Shaping a helical minibinder against aspartate 1-decarboxylase

The site on bacterial aspartate 1-decarboxylase posed a problem of mixed chemistry. Hydrophobic side chains on its strands lay beside an asparagine-rich loop, with acidic and basic groups close by. A binder had to cover the nonpolar surface while finding partners for the polar groups it buried. Every structure and outcome here was computed, and none comes from a binding experiment.

Target sequence: MLISVLKSKISYATITQKELFYIGSITIDEAIMERAQLTINEQVQIVNLNNGERLETYVIPGKRNSNIIALNGPAARKGEIGDQLFILSYALIDPTQEKLDPVLVDLKLND

Starting binder sequence: SLEEELEALSEKERSIRKFQRPIGEYIVDNLEKLPEDSPEYQEIQAILKKANKAVRKIRRAKAKIRKALQ

Predicted complex (target, then binder):
Amino acid sequence: MLISVLKSKISYATITQKELFYIGSITIDEAIMERAQLTINEQVQIVNLNNGERLETYVIPGKRNSNIIALNGPAARKGEIGDQLFILSYALIDPTQEKLDPVLVDLKLND
Amino acid sequence: SLEEELEALSEKERSIRKFQRPIGEYIVDNLEKLPEDSPEYQEIQAILKKANKAVRKIRRAKAKIRKALQ
């Protein structure tokens, strides 16, 4: 039996940009994606800590080391610049055959 | 002074964000137990959105002060 487990969690990601006229996605600084072990087009769940909005979308890379976090398309209506997000990725595993320790990236300290 | 007013508004904004943070963390820690259409989730979201409205008002006031300081 497969179960869904937390694969990756980016905590306290600050929205830096909103792009209404774009395909629905979240743009994440490529270096942050690498720290979180997220791949291009990976589906993530986003929770906005400031307003409680939730959404699922996919990740695209942004300029490395820019600290960009952008909500694109319909996602842009789910937050404001300066809001903080948790960005969660999940994996399906067979718990009898594998264990997965989640990758945790805390951006609160990246002021 | 305008600089002192700006700093006071920034402190108030930070205070509101500190209030919101544990509430948002509770949501993330309990996502499976808190469906978006549940009464509990809707109450939590209303609290957060009210705080956000106050933050937006503060940010507008800060923008006016910054323009005056140019």

The 70-residue binder faced the site with two helices and the loop joining them. Each mutant was made from the baseline, the best design up to that point, and compared with it. Below, target residues are always labelled as such, and all others belong to the binder.

1. The substitutions Y41→F and K49→A, both in helix 2, scored far below the baseline. Y41 had rested against target R54 and hydrogen-bonded to it and to the backbone of target G52, while K49 formed a salt bridge with target E53. The mutant lacked both the hydroxyl and the charge and could not be placed reliably on the target, though neither loss could be blamed individually.

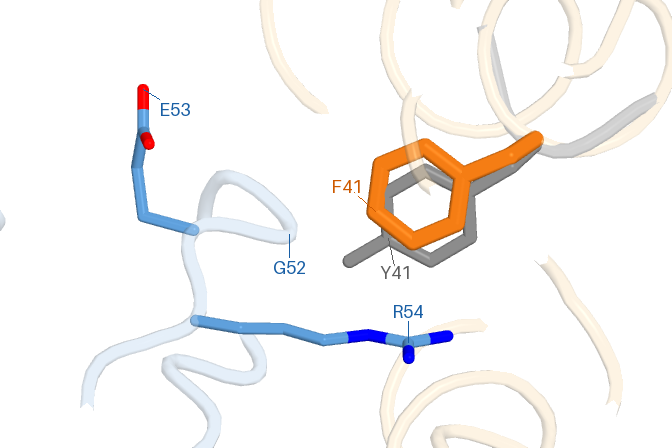
Y41→F laid onto the baseline pose near target G52, E53 and R54, with the old side chain gray, the new one orange and target residues blue. Each close-up shows one of several predicted models, with close polar atoms joined by dashes; the description keeps to bonds found in a majority of the models.

2. With Y41→L alone, the design fell far below the baseline. Again no dependable binding pose emerged. Leucine offers neither a flat ring to lie against target R54 nor a hydroxyl for hydrogen bonds, which suggested that hydrophobic bulk was not enough here.

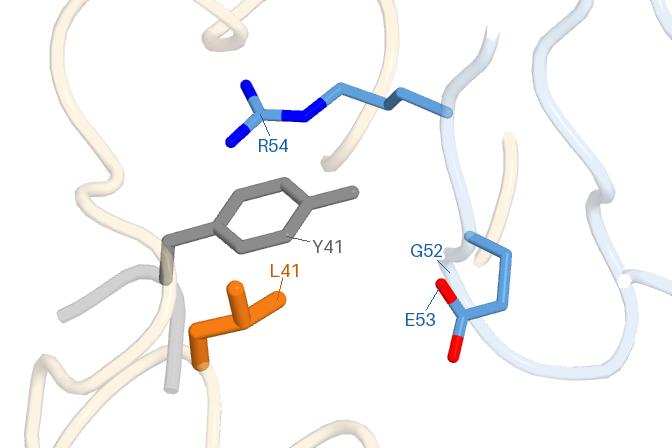
Y41→L beside target G52, E53 and R54.

3. Pairing R21→M with I44→L gave a mutant that scored above the baseline and replaced it. In helix 1, R21 had held a positive charge near target K108; methionine removed that likely repulsion and settled against target L49, N50 and Q84. Q20 gained packing and a further hydrogen bond with target N50, and V28 reached target L49. Position 44 made no lasting contact before or after, but this mutant could not separate the two substitutions.

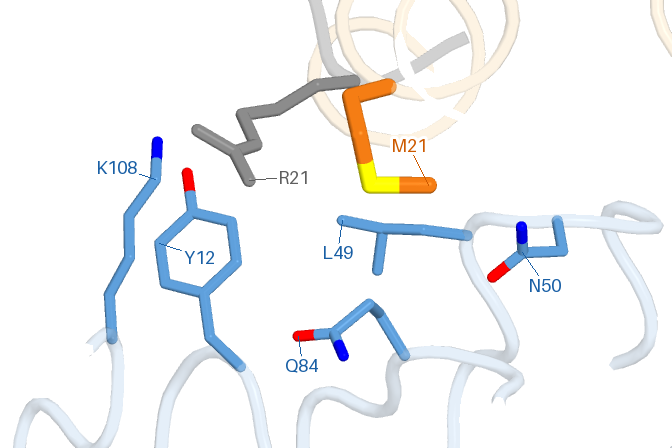
R21→M among target Y12, L49, N50, Q84 and K108.

4. R17→H together with E36→Q scored below the baseline. R17, in helix 1, had formed a salt bridge with target D83 and a hydrogen bond to the backbone of target G82, whereas the shorter, mostly neutral histidine only grazed target N50. In the loop, Q36 stayed against target R54 and removed a negative charge near target E53. Any relief was apparently outweighed by the lost arginine contacts and by V28 leaving target L49.

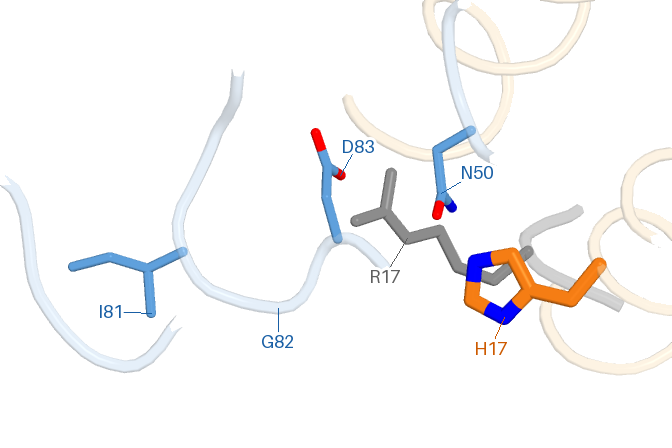
R17→H with target N50, I81, G82 and D83.

5. The single substitution N52→S scored far above the baseline and was carried forward. Serine in helix 2 kept the hydrogen bond that asparagine had made to the backbone of target N50. Elsewhere, R17 gained packing against target G82 and K49 against target N51 and E53, while E36 moved away from target E53 and L31 lost a backbone hydrogen bond to target R54. A smaller side chain may have let the helices seat better, although the local contact did not explain so large a gain.

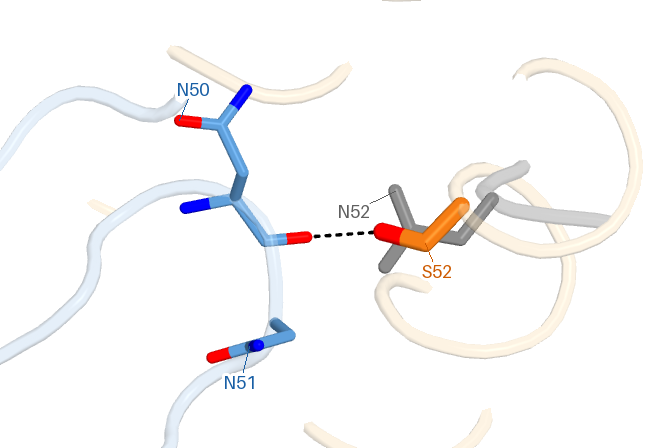
N52→S next to target N50 and N51.

6. A mutant combining R17→K, E25→R, I27→Y and R59→S landed far below the baseline. Y27 made new contacts with target V47, G52 and R54, including hydrogen bonds. However, K17 lost the hold on target G82 and D83 despite keeping its charge, and S59 gave up a hydrogen bond to the backbone of target I81. R25 still hydrogen-bonded to target Y12 but no longer packed against it. The gains at one position evidently did not offset the other changes.

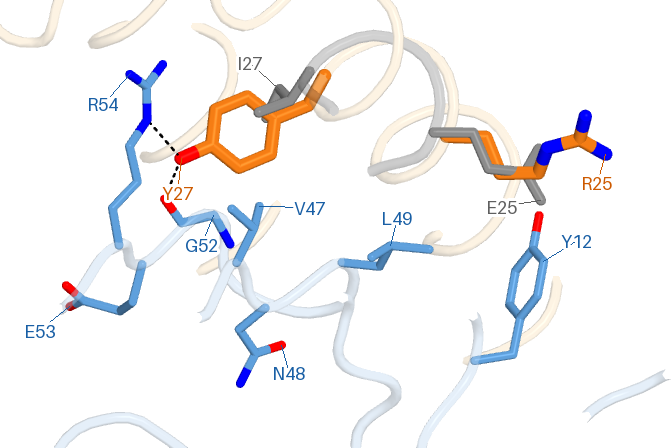
I27→Y and E25→R, shown with target Y12, V47, L49, G52 and R54.

7. A8→I scored about level with the baseline and was not kept. Neither residue at this early helix 1 position made sustained contact with the target, so the added hydrophobic surface had nothing there to cover.

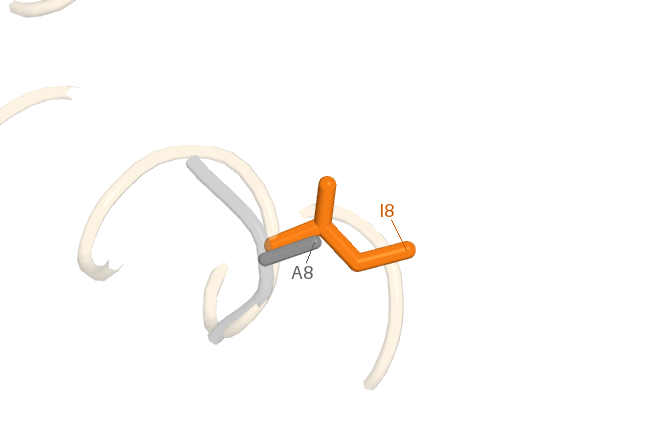
A8→I, with no target residue near enough to be drawn.

8. L48→A put the design below the baseline. In helix 2, leucine had covered target N50 and N51, but alanine reached only the latter. V28 also lost contact with target L49, and Q45 lost its hydrogen bond to the backbone of target N51. The leucine probably supported its neighbours as well as packing against the polar loop.

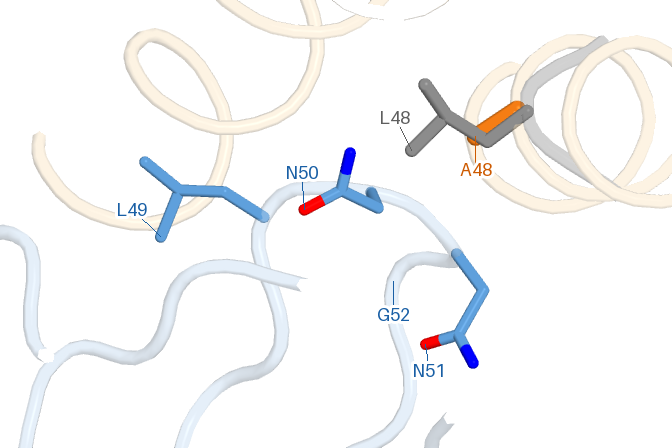
L48→A against target L49, N50, N51 and G52.

9. Together, Q45→L, L48→S, S52→L and R59→W scored far below the baseline. L45, L52 and W59 all found surface to pack against, but forfeited hydrogen bonds to the target backbone at N51, G52, N50 and I81. S48 traded its packing for a hydrogen bond to the backbone of target L49. The binder shifted, and R17 left target G82 and D83. Because hydrogen bonds are directional, the originals may have fixed the pose in a way that nonpolar contact could not.

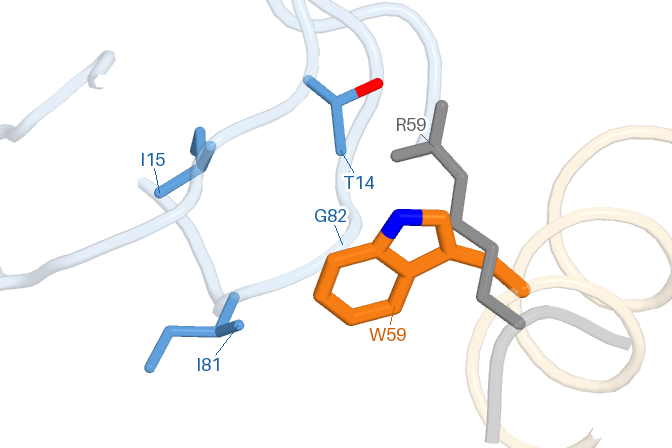
R59→W near target T14, I15, I81 and G82, with the old binder laid onto the new pose.

10. The reversion M21→R scored below the baseline. Arginine packed against target Y12 and hydrogen-bonded to target Q84, but gave up target L49 and N50 and again lay near the like charge of target K108. V28 lost target L49 too. Made alone, this substitution supported methionine as a source of the gain in mutant 3.

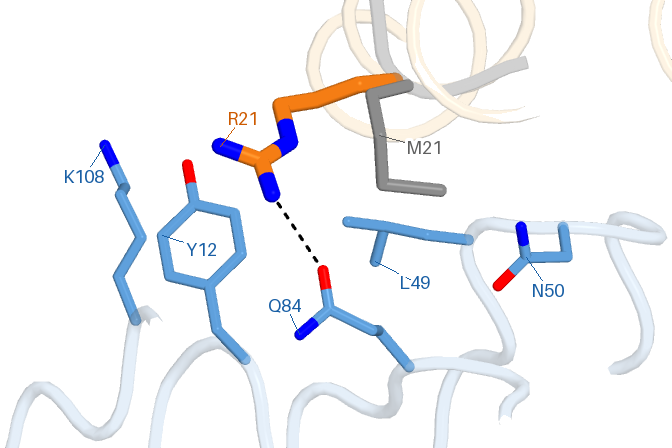
M21→R among target Y12, L49, N50, Q84 and K108.

11. For Q20→M with K49→G, the result was far below the baseline. The Q20 amide had hydrogen-bonded to both the backbone and side chain of target N50, whereas methionine merely brushed target L49. Glycine, which also tends to weaken helices, erased the salt bridge to target E53. The binder moved, and R17 exchanged target D83 for target D111. Either substitution could have caused the displacement.

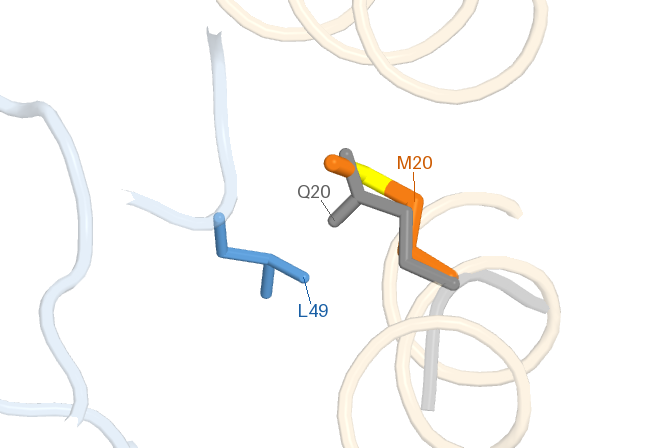
Q20→M near target L49, with the old binder laid onto the new pose.

12. G24→V, in helix 1, scored far below the baseline. Glycine had scarcely met target L49, while valine packed against target L49 and F86, and its neighbours gained contacts with target Y12, F86 and L88. Yet R17 lost target G82 and D83 entirely. The apparent gap at glycine may have been clearance that the helix needed to keep R17 in place.

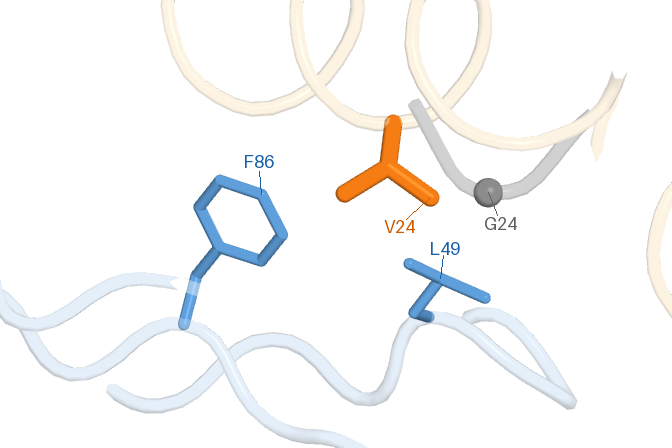
G24→V facing target L49 and F86.

13. On its own, R17→W scored below the baseline. Tryptophan lay against target G82 and Q84, but the backbone hydrogen bond and the salt bridge to target D83 disappeared, as did the bond from Q45 to target N51. Considered with the histidine and lysine mutants, this suggested a preference for arginine's reach and charged, hydrogen-bonding tip.

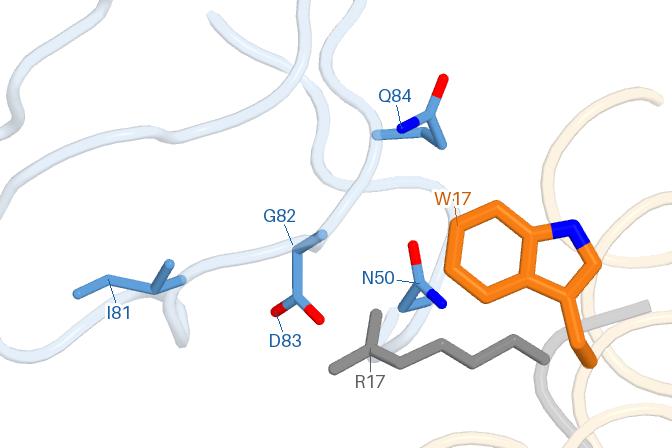
R17→W with target N50, I81, G82, D83 and Q84.

14. The helix 2 substitutions L48→D, S52→T, R56→D and R59→K took the design far below the baseline. No trustworthy pose remained. Aspartate put a charge where leucine had covered target N50 and N51, and another where R56 had skimmed the acidic target E80. Threonine and lysine altered side chains that had bonded to the target backbone. Any of these could have contributed.

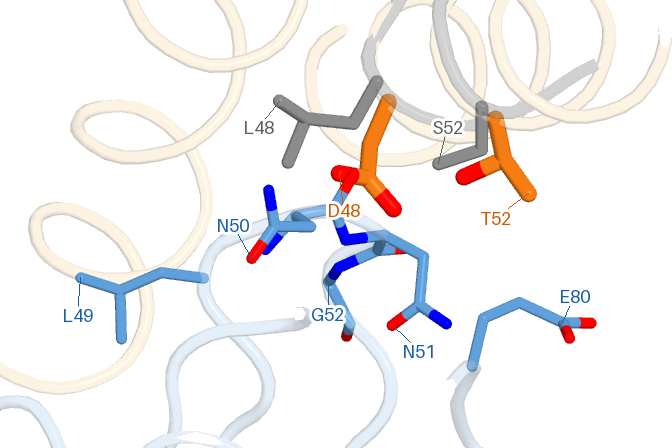
L48→D and S52→T laid onto the baseline pose near target L49, N50, N51, G52 and E80.

15. E7→A, E32→D, E36→Y and R59→H jointly scored above the baseline, and all four were kept. Y36 retained the loop's contact with target R54 and added packing and a hydrogen bond with target E53, a better chemical match for that acid than glutamate. H59 lost the bond to the backbone of target I81, but R17 picked one up, and R56 settled against target E80. Positions 7 and 32 had no stable target contacts. Tyrosine was a plausible source of the gain, though it was never tested alone.

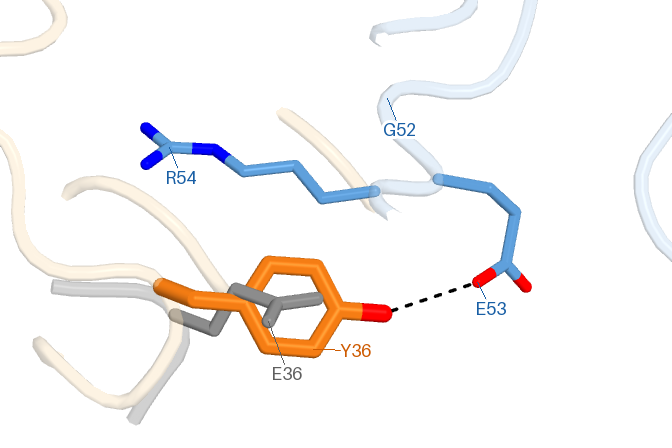
E36→Y beside target G52, E53 and R54.

16. L48→V with K49→R came in far below the baseline. Both substitutions were conservative, yet the mutant had no reliable pose. Valine is shorter than leucine and less suited to a helix, and arginine might not have reproduced lysine's fit against target E53. Their separate effects remained unknown.

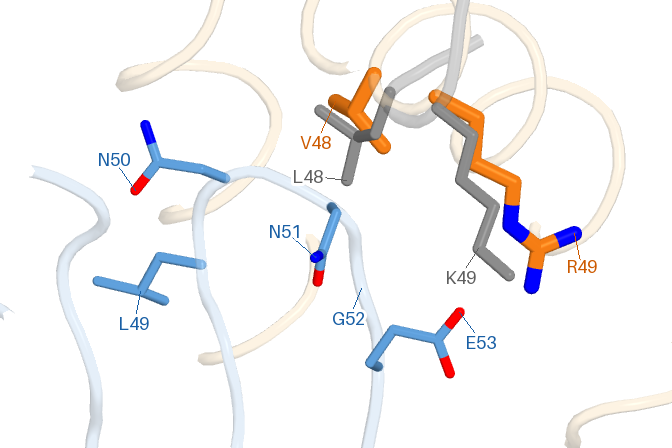
L48→V and K49→R laid onto the baseline pose near target L49, N50, N51, G52 and E53.

The best design overall was mutant 15, which scored far above the starting binder and had a confidently predicted interface. It carried E7→A, R21→M, E32→D, E36→Y, I44→L, N52→S and R59→H.

Final binder sequence: SLEEELAALSEKERSIRKFQMPIGEYIVDNLDKLPYDSPEYQELQAILKKASKAVRKIHRAKAKIRKALQ

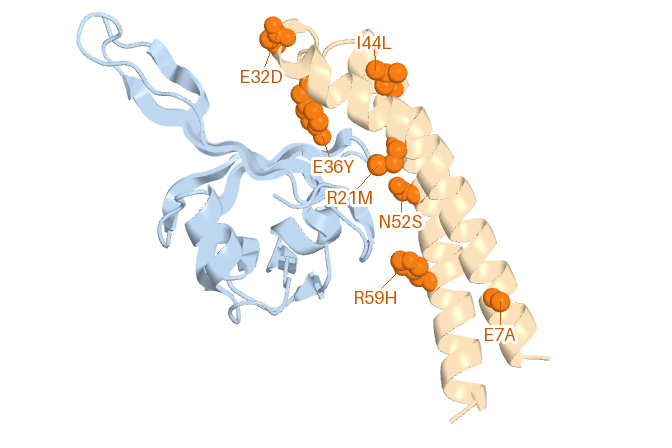
The final complex, with the target pale blue, the binder pale orange and side chains that differ from the start as orange spheres.

The predictions favored a hydrophobic patch flanked by well-placed polar contacts. On helix 1, they called for arginine at 17 to meet target D83, an uncharged methionine at 21 against target L49 and Q84, and glycine at 24. V28 and L31 covered the patch formed by target V47, L49 and F86, while E25 engaged target Y12 and K108. Around the target's asparagine loop, the favored arrangement was a small serine at 52 and a full-length leucine at 48, with glutamines at 20 and 45 supplying hydrogen bonds. Target E53 and R54 were best met by tyrosine at 41 and, on the evidence of combined substitutions only, tyrosine at 36 and lysine at 49.

The predictions disfavored a positive charge at 21 near target K108, added bulk at 24, and trading hydrogen bonds to the target backbone for nonpolar contact at several positions at once. Extra packing repeatedly failed to compensate when R17 lost its hold on target D83.